# An antibody meets a Ferrovum regulator, side chain by side chain

Let's begin with a glutamate. It sits on a helix of our target, a transcriptional regulator from Ferrovum, and the starting antibody holds it twice over, with a salt bridge and a hydrogen bond. Every structure and binding outcome we discuss is a computer prediction, not a measurement.

Here is the target, possibly one domain of the full protein: MKPILLAYLRTLSVSQKDELAHACNTSIGYIRKACSKGQLLSPERCVLIEQISQGVVTRKDLRPDDWHLIWPEKKQDWSMPLTQGSTN

And here is the starting Fv: VH: EVQLVESGGGLVQPGGSLRLSCAASGFTLSSYTMNWVRQAPGKGLEWVANINVVTGRAYYVDSVRGRFTISRDNAKNSLYLQMNSLRAEDTAVYYCARGYIDGDGSVTRLFAYWGQGTLVTVSS VL: DIQMTQSPSTLSASVGDRVTITCRASQSIYYFLAWYQQKPRKAPKLLIYKTSYLISGVPSRFSGSGSGTEFTLTISSLQPDDFATYYCQQGFAAPVTFGGGTKVEIK

Co-folded model of the target and the binder:
Amino acid sequence: MKPILLAYLRTLSVSQKDELAHACNTSIGYIRKACSKGQLLSPERCVLIEQISQGVVTRKDLRPDDWHLIWPEKKQDWSMPLTQGSTN
Amino acid sequence: EVQLVESGGGLVQPGGSLRLSCAASGFTLSSYTMNWVRQAPGKGLEWVANINVVTGRAYYVDSVRGRFTISRDNAKNSLYLQMNSLRAEDTAVYYCARGYIDGDGSVTRLFAYWGQGTLVTVSS
Amino acid sequence: DIQMTQSPSTLSASVGDRVTITCRASQSIYYFLAWYQQKPRKAPKLLIYKTSYLISGVPSRFSGSGSGTEFTLTISSLQPDDFATYYCQQGFAAPVTFGGGTKVEIK
Repeated sequence: MKPILLAYLRTLSVSQKDELAHACNTSIGYIRKACSKGQLLSPERCVLIEQISQGVVTRKDLRPDDWHLIWPEKKQDWSMPLTQGSTN
Repeated sequence: EVQLVESGGGLVQPGGSLRLSCAASGFTLSSYTMNWVRQAPGKGLEWVANINVVTGRAYYVDSVRGRFTISRDNAKNSLYLQMNSLRAEDTAVYYCARGYIDGDGSVTRLFAYWGQGTLVTVSS
Repeated sequence: DIQMTQSPSTLSASVGDRVTITCRASQSIYYFLAWYQQKPRKAPKLLIYKTSYLISGVPSRFSGSGSGTEFTLTISSLQPDDFATYYCQQGFAAPVTFGGGTKVEIK
């Protein structure tokens, strides 16, 4: 969890960090503290971080031990629909 | 089927303005991060702008910030790029492209669906 | 911004050849690299994401490898349909950036 989230945060401006934290209804300081103390972020925040980061940080990255219990539908992997006539 | 159709390209003088449109079908445009990507004739690809699906905020490459405005109209399922103060270096084919966020975070900042592109020529 | 340097810029090859294209990032992008194929007057087509994962329907002769700052696209046995321009793209940091392209031409 910690390495990729912290690496991603380093790519953001101060304004972008604040936007991410506000969208997650929290502060950047709380997110950093959770990383340093090994605390899990809530499932809702994990989904939001994944969406805002466009998958650079995934909910699996944030909750490696229990993502499959929270999101069992994601056990089905990972075929990306091709262009032209594909729907999601 | 997912389709993206760009329109609004053409010939314009330096300093002029142009508005590009991208009509989306086969999906709800507001559910995805939408992008503009351009390619100067005979050159490589350059990302231009997007609207983040979660925050609704617009982001721009530095060379167009303050001159271009990305927007969307959810009722018309369409994406727009308003281009002001155009310069010769803005000459390119402009593509509308959809990001992919369909539930699995291992697929990120990708352009899996593209329109056919619309040519913008900025010349005296 | 993360600069993507692609080499060679042009490559001449024959059907059946093994082709290797390289892409170098100005800083670590971990595994967040994609490869696109583009034919004249067409939009790019996504081939590979996350360095090595083939998009469904892409022929198995295409493969990707690398990590950090050094990445390769390999075509194990070039086919007539593979003559095109190839672009790498990093997706780790905004703005997303592309390599300058590699044109694969018939010898």

H: and L: mark the antibody's heavy and light chains, and unprefixed residues belong to the target. Numbering is sequential along each chain.

Our glutamate is E19, held by H:R57 and H:Y59. The light chain covers a largely nonpolar patch made of I4, A7, T11 and V56, while CDR-H3 reaches Q54, K74 and W78. Each step makes replacements in the template, meaning the best design so far.

## Step 1: H:Y100S and H:D104E

Both positions lie in CDR-H3. H:Y100 has no consistent target contact, while H:D104 rests against K74 and W78.

Next to the template, this variant is predicted to bind about equally well, so we keep the template. The pose shifts, the serine finds no partner, and the glutamate only grazes D77. The aspartate's packing seems dispensable.

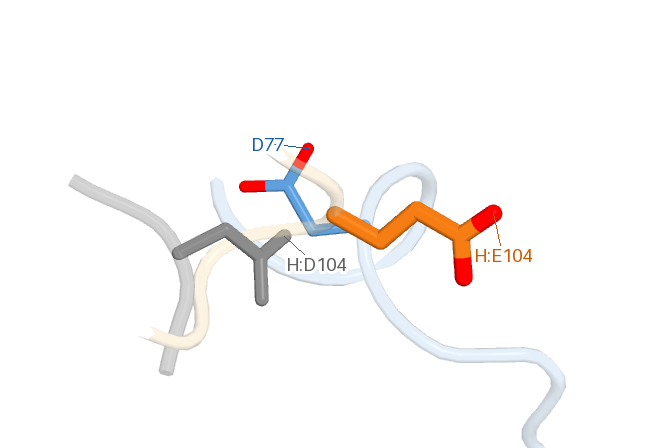
H:D104E near D77, with the old binder laid onto the new pose; old side chains are gray, new ones orange and target residues blue. These views use one predicted model apiece and draw its polar contacts as dashes; only those that persist from model to model count as bonds in the text.

## Step 2: H:D104G and L:Y53N

Now H:D104, lying against K74 and W78, loses its side chain altogether. L:Y53, in CDR-L2, has no regular partner.

Here's what the pair does: it raises predicted affinity, and the variant becomes our template. The glycine brushes D77 and W78, and the asparagine stays out of contact. Elsewhere, H:Y113 gains G85 and L:K45 gains Q84, both in the target's tail. Removing an acid near D77 may help, but we can't divide the credit.

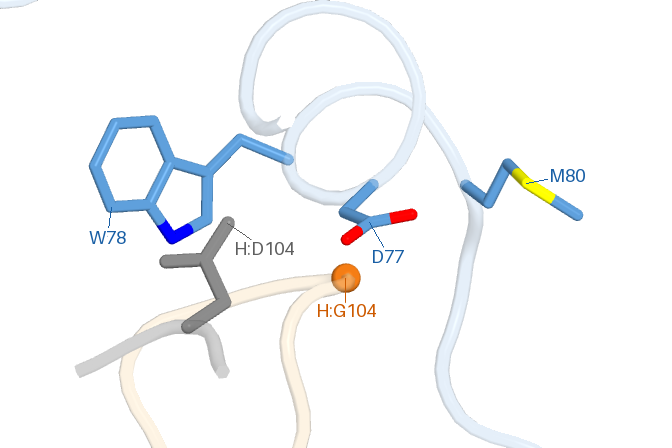
H:D104G with D77, W78 and M80, the old binder laid onto the new pose.

## Step 3: H:G104A and H:Y113V

Within CDR-H3, H:G104 skims D77 and W78, and H:Y113 leans on G85.

Set against the template, this variant is an equivalent binder in the prediction, and we leave it behind. The alanine lightly meets R59, K74, D77 and W78, while the valine just reaches G85. Apparently position H:104 has room for a methyl group.

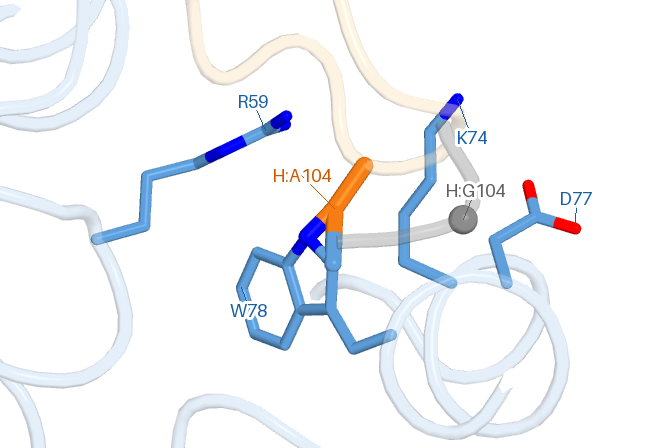
H:G104A with R59, K74, D77 and W78, the old binder laid onto the new pose.

## Step 4: L:F32Y and L:G91L

L:F32, in CDR-L1, presses against I4 and V56. L:G91, in CDR-L3, sits at the edge of V56.

When both replacements enter the template, predicted binding is greatly weakened, and we discard them. No reliable pose emerges, so we have no new contacts to read. Adding a hydroxyl and a leucine around V56 could overcrowd a snug patch, though either might be responsible.

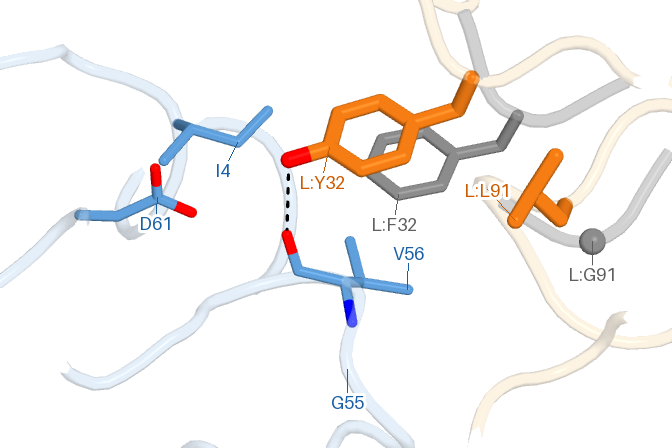
L:F32Y and L:G91L with I4, G55, V56 and D61.

## Step 5: H:Y113N and L:L54P

We turn to the tail, where H:Y113 lies against G85 and L:L54, in CDR-L2, grazes P81.

The variant is expected to bind about as well as the template, which stays. The asparagine keeps a faint contact with G85, and the proline brushes P81 and L82. As with valine, losing the ring at H:113 seems to cost little.

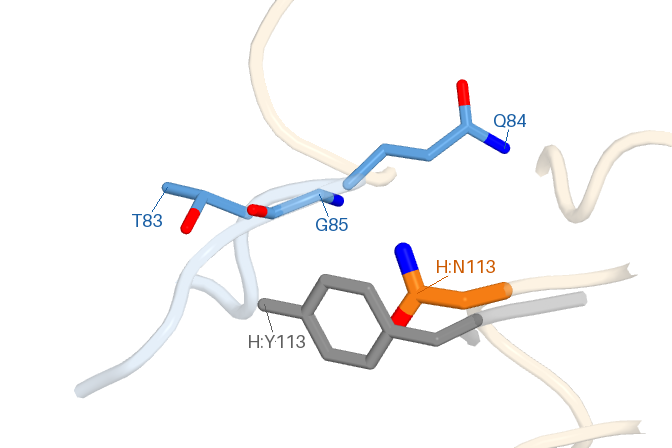
H:Y113N with T83, Q84 and G85.

## Step 6: H:Y100V and H:G105R

In this template's CDR-H3, H:Y100 rests on L82, and H:G105 only skims W78.

What does this pair do? It leaves computed affinity about the same, and we don't adopt it. Neither new residue holds a target contact. The arginine probably finds no use for its charge, and the tyrosine's touch on L82 looks expendable.

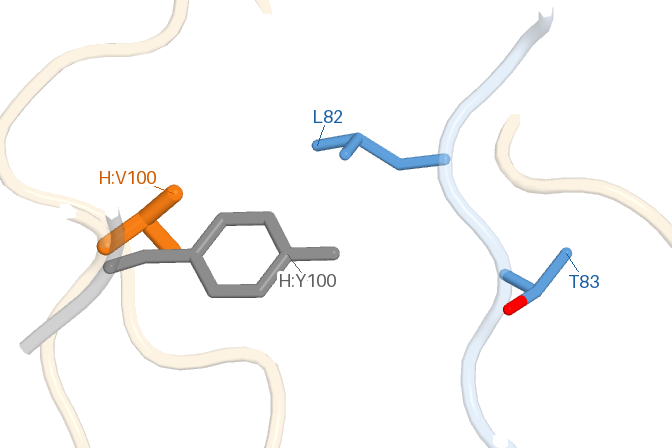
H:Y100V with L82 and T83.

## Step 7: H:V107A and L:Y49W

H:V107 in CDR-H3 and L:Y49 in the framework both lie against L82.

Set against the template, the variant is a comparable binder in the model, so nothing carries forward. The alanine leaves L82 and grazes Q54, while the tryptophan stays on L82. Either aromatic ring can plausibly cover that leucine.

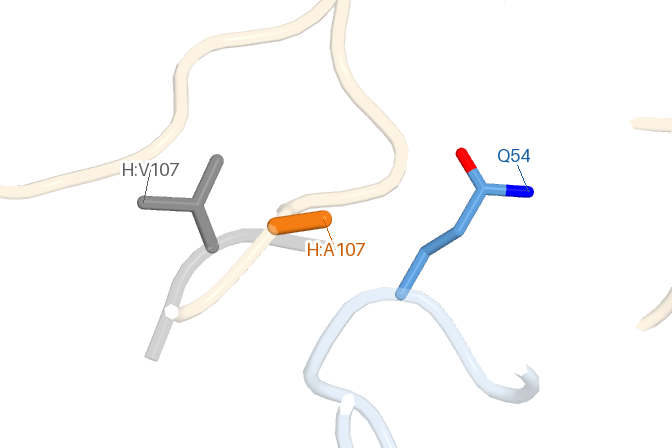
H:V107A with Q54, the old binder laid onto the new pose.

## Step 8: H:V107L and L:F32W

Two nonpolar residues grow: H:V107, which touches L82, and L:F32, which touches I4 and V56.

With these in the template, predicted binding drops sharply, and we reject them. The complex has no trustworthy pose. Enlarging L:F32 is a suspect again, although the leucine could also disturb CDR-H3.

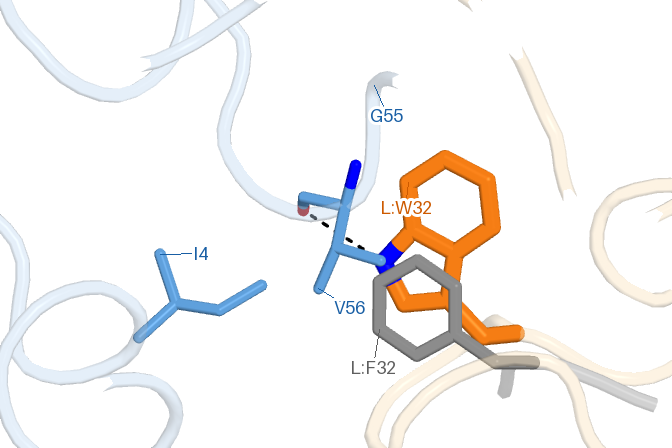
L:F32W with I4, G55 and V56.

## Step 9: H:V107T and L:F92N

H:V107 sits on L82, and L:F92, in CDR-L3, spans A7, Y8, T11 and V56. Both become polar.

Next to the template, this variant is predicted to bind far worse, and it is dropped. The model cannot place it with confidence. Since H:107 tolerates alanine, the likelier cause is losing the broad ring at L:92, whose nonpolar surface a small amide cannot supply. That remains an inference.

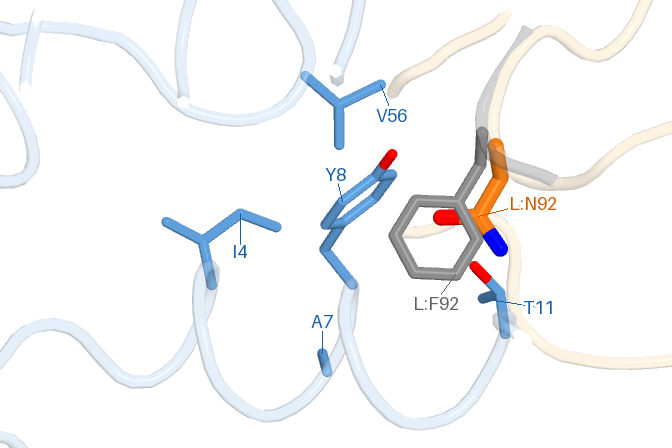
L:F92N with I4, A7, Y8, T11 and V56, the variant laid onto the earlier design's pose.

## Step 10: H:T33N and H:N52L

H:T33, in CDR-H1, rests against Q54. H:N52, in CDR-H2, is only just in reach of I52 and Q54.

Here's what these two do: they raise predicted affinity greatly, giving us a new template. The leucine now lies against Q54, while the asparagine touches it lightly. Leucine may suit the nonpolar stem of that glutamine, but this modest rearrangement doesn't fully explain so large a gain, and neither replacement is tested alone.

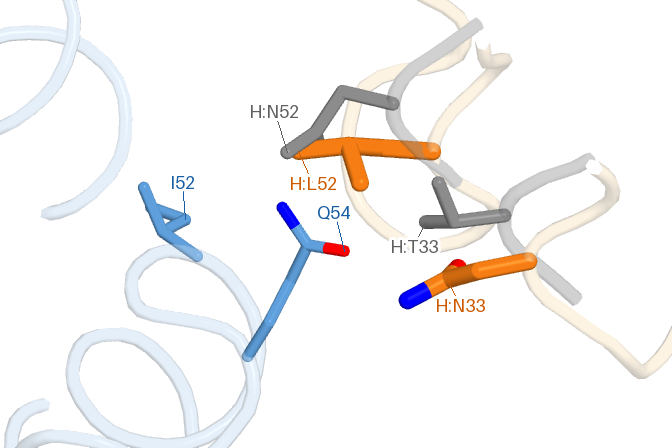
H:N52L and H:T33N with I52 and Q54.

## Step 11: H:V107P and H:L110G

Back in CDR-H3, H:V107 now skims Q54 and G55, and H:L110 grazes L82.

Set against the template, this variant is a stronger binder by prediction, and it takes over. The proline settles on L82, and the glycine has no lasting contact. H:N33 gains a hydrogen bond to Q54, and H:Y100 moves against Q51 and Q54, while H:L52 lets go of Q54. A rigid proline and a flexible glycine may together reshape the loop.

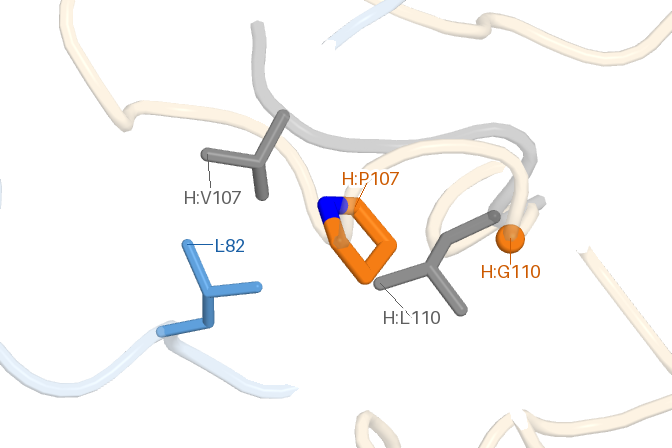
H:V107P and H:L110G with L82, the old binder laid onto the new pose.

## Step 12: H:Y100T and L:A93K

H:Y100 now covers Q51, Q54 and G55, and L:A93, in CDR-L3, touches T11.

When these enter the template, modelled binding is essentially unchanged, so we pass them over. The lysine keeps T11, but the threonine merely brushes L82. The pose shifts, losing hydrogen bonds from H:N33 to Q54 and from H:D102 to Q51. In return, H:S106 bonds to E50, and the acidic H:D102 leaves that glutamate's vicinity. These changes may cancel.

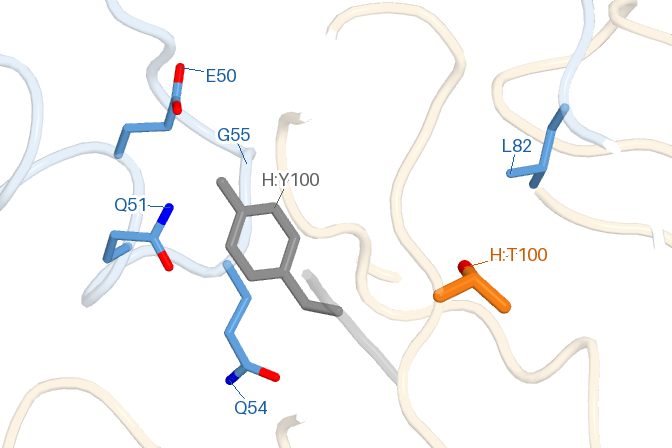
H:Y100T with E50, Q51, Q54, G55 and L82.

## Step 13: H:R57W and H:S106Q

Here we return to E19 and its salt bridge with H:R57, in CDR-H2. H:S106, in CDR-H3, grazes L82.

The variant is predicted to bind as well as the template, which we retain. Tryptophan lies against E19 without a salt bridge, and glutamine reaches T58 and W78. The pose shifts, with H:G104 gaining a backbone hydrogen bond to K74 and H:Y100 releasing Q51 and Q54. The bridge appears dispensable, though new contacts may be compensating.

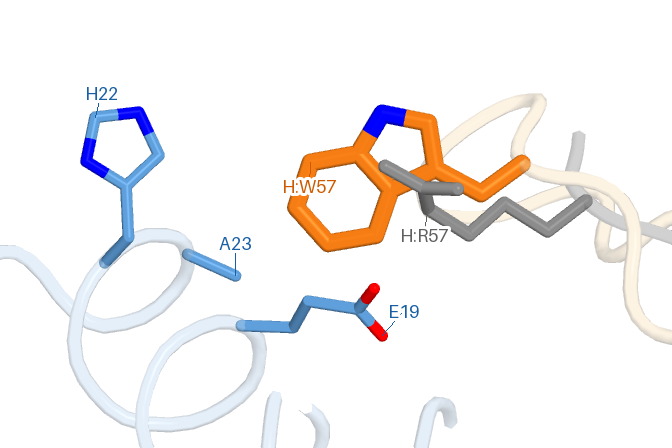
H:R57W with E19, H22 and A23.

## Step 14: H:V54Q and L:F32Y

H:V54, in CDR-H2, nestles against Q51 and I52, while L:F32 rests on V56.

This pair lowers computed affinity steeply, and the template stands. The tyrosine actually fits, touching I4 and V56 and hydrogen bonding to the V56 backbone. The glutamine keeps Q51 but loses I52. H:T55 also leaves I52, and H:R57 and H:Y59 lose contacts with E19. That points toward a displaced CDR-H2, without clearing the tyrosine.

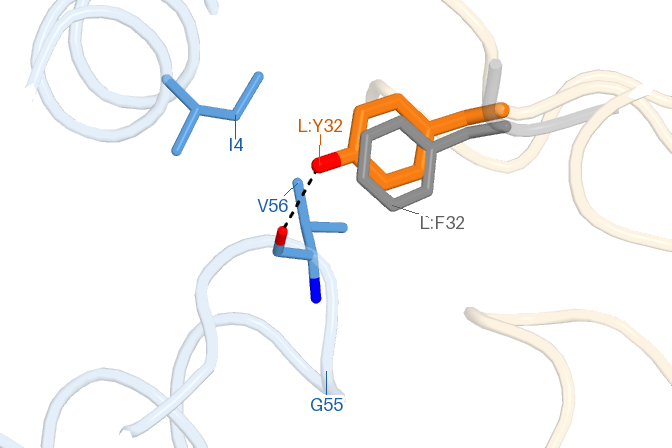
L:F32Y with I4, G55 and V56.

## Step 15: H:R57K and L:Y49W

H:R57 forms its salt bridge with E19, and framework residue L:Y49 covers L82.

Set against the template, this is an equivalent binder in the prediction, and we don't take it forward. Lysine touches E19 without the bridge, and tryptophan again covers L82. H:D102 also loses its salt bridge to K74, while H:Y113 gains Q84. With both lysine and tryptophan tolerated at H:57, contact with E19 may matter more than charge pairing.

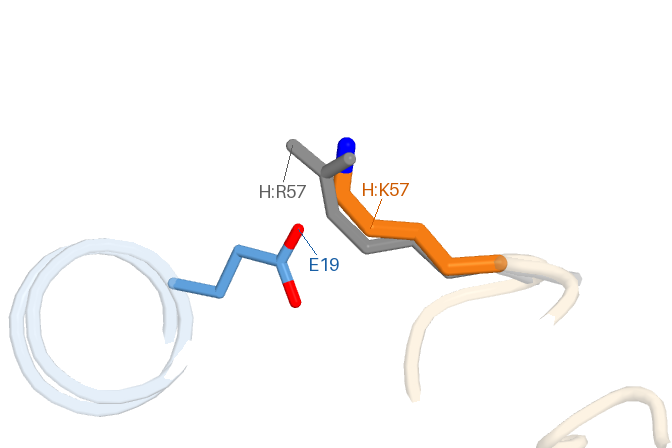
H:R57K with E19.

## Step 16: H:L52I and H:V54E

In CDR-H2, H:L52 now lies against I52, and H:V54 against Q51 and I52.

When both are introduced, predicted binding is severely weakened, and we keep the template. The pose shifts, neither new residue maintains a contact, and H:Y100 leaves Q51, Q54 and G55. As with glutamine, a long polar side chain at H:54 probably suits I52 poorly, though isoleucine's different branching may contribute.

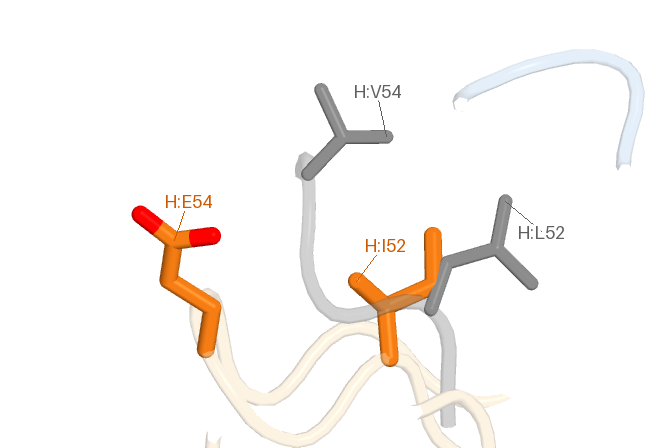
H:V54E and H:L52I, the old binder laid onto the new pose, with no target residue drawn.

## What this target wants

Our best design comes from step 11. It carries H:T33N, H:N52L, H:D104G, H:V107P, H:L110G and L:Y53N, and is predicted to bind far better than the start, with a confidently modelled interface.

Here is its sequence: VH: EVQLVESGGGLVQPGGSLRLSCAASGFTLSSYNMNWVRQAPGKGLEWVANILVVTGRAYYVDSVRGRFTISRDNAKNSLYLQMNSLRAEDTAVYYCARGYIDGGGSPTRGFAYWGQGTLVTVSS VL: DIQMTQSPSTLSASVGDRVTITCRASQSIYYFLAWYQQKPRKAPKLLIYKTSNLISGVPSRFSGSGSGTEFTLTISSLQPDDFATYYCQQGFAAPVTFGGGTKVEIK

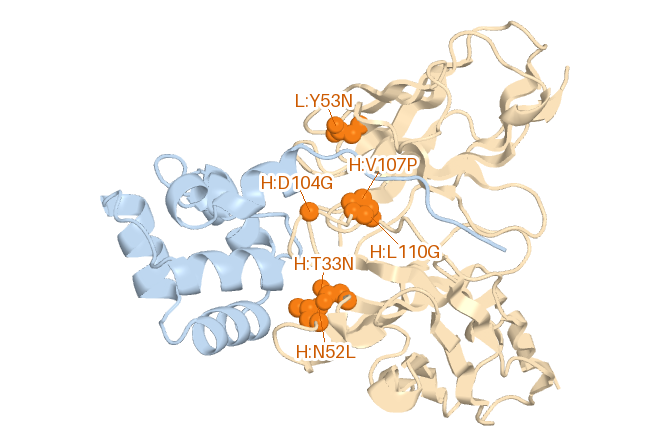
The whole final complex, target pale blue and binder pale orange, with side chains that differ from the start as orange spheres.

The predictions favor nonpolar cover for two patches: L:F92 and L:F32 over A7, Y8, T11 and V56, and H:L52 and H:V54 against I52. Beside them, the small amide of H:N33 hydrogen bonds to Q54. In CDR-H3, they favor a small, uncharged residue at H:104 and the combination of H:P107 with H:G110, while an aromatic ring at L:49 covers L82.

There is more freedom at H:57, H:100 and H:113, and even the salt bridge to our opening glutamate can go. What the predictions warn against is a long polar residue at H:54, a small polar one at L:92, or extra bulk at L:32 and L:91. Each warning comes from paired replacements, so take it as a likely cause rather than a proven one.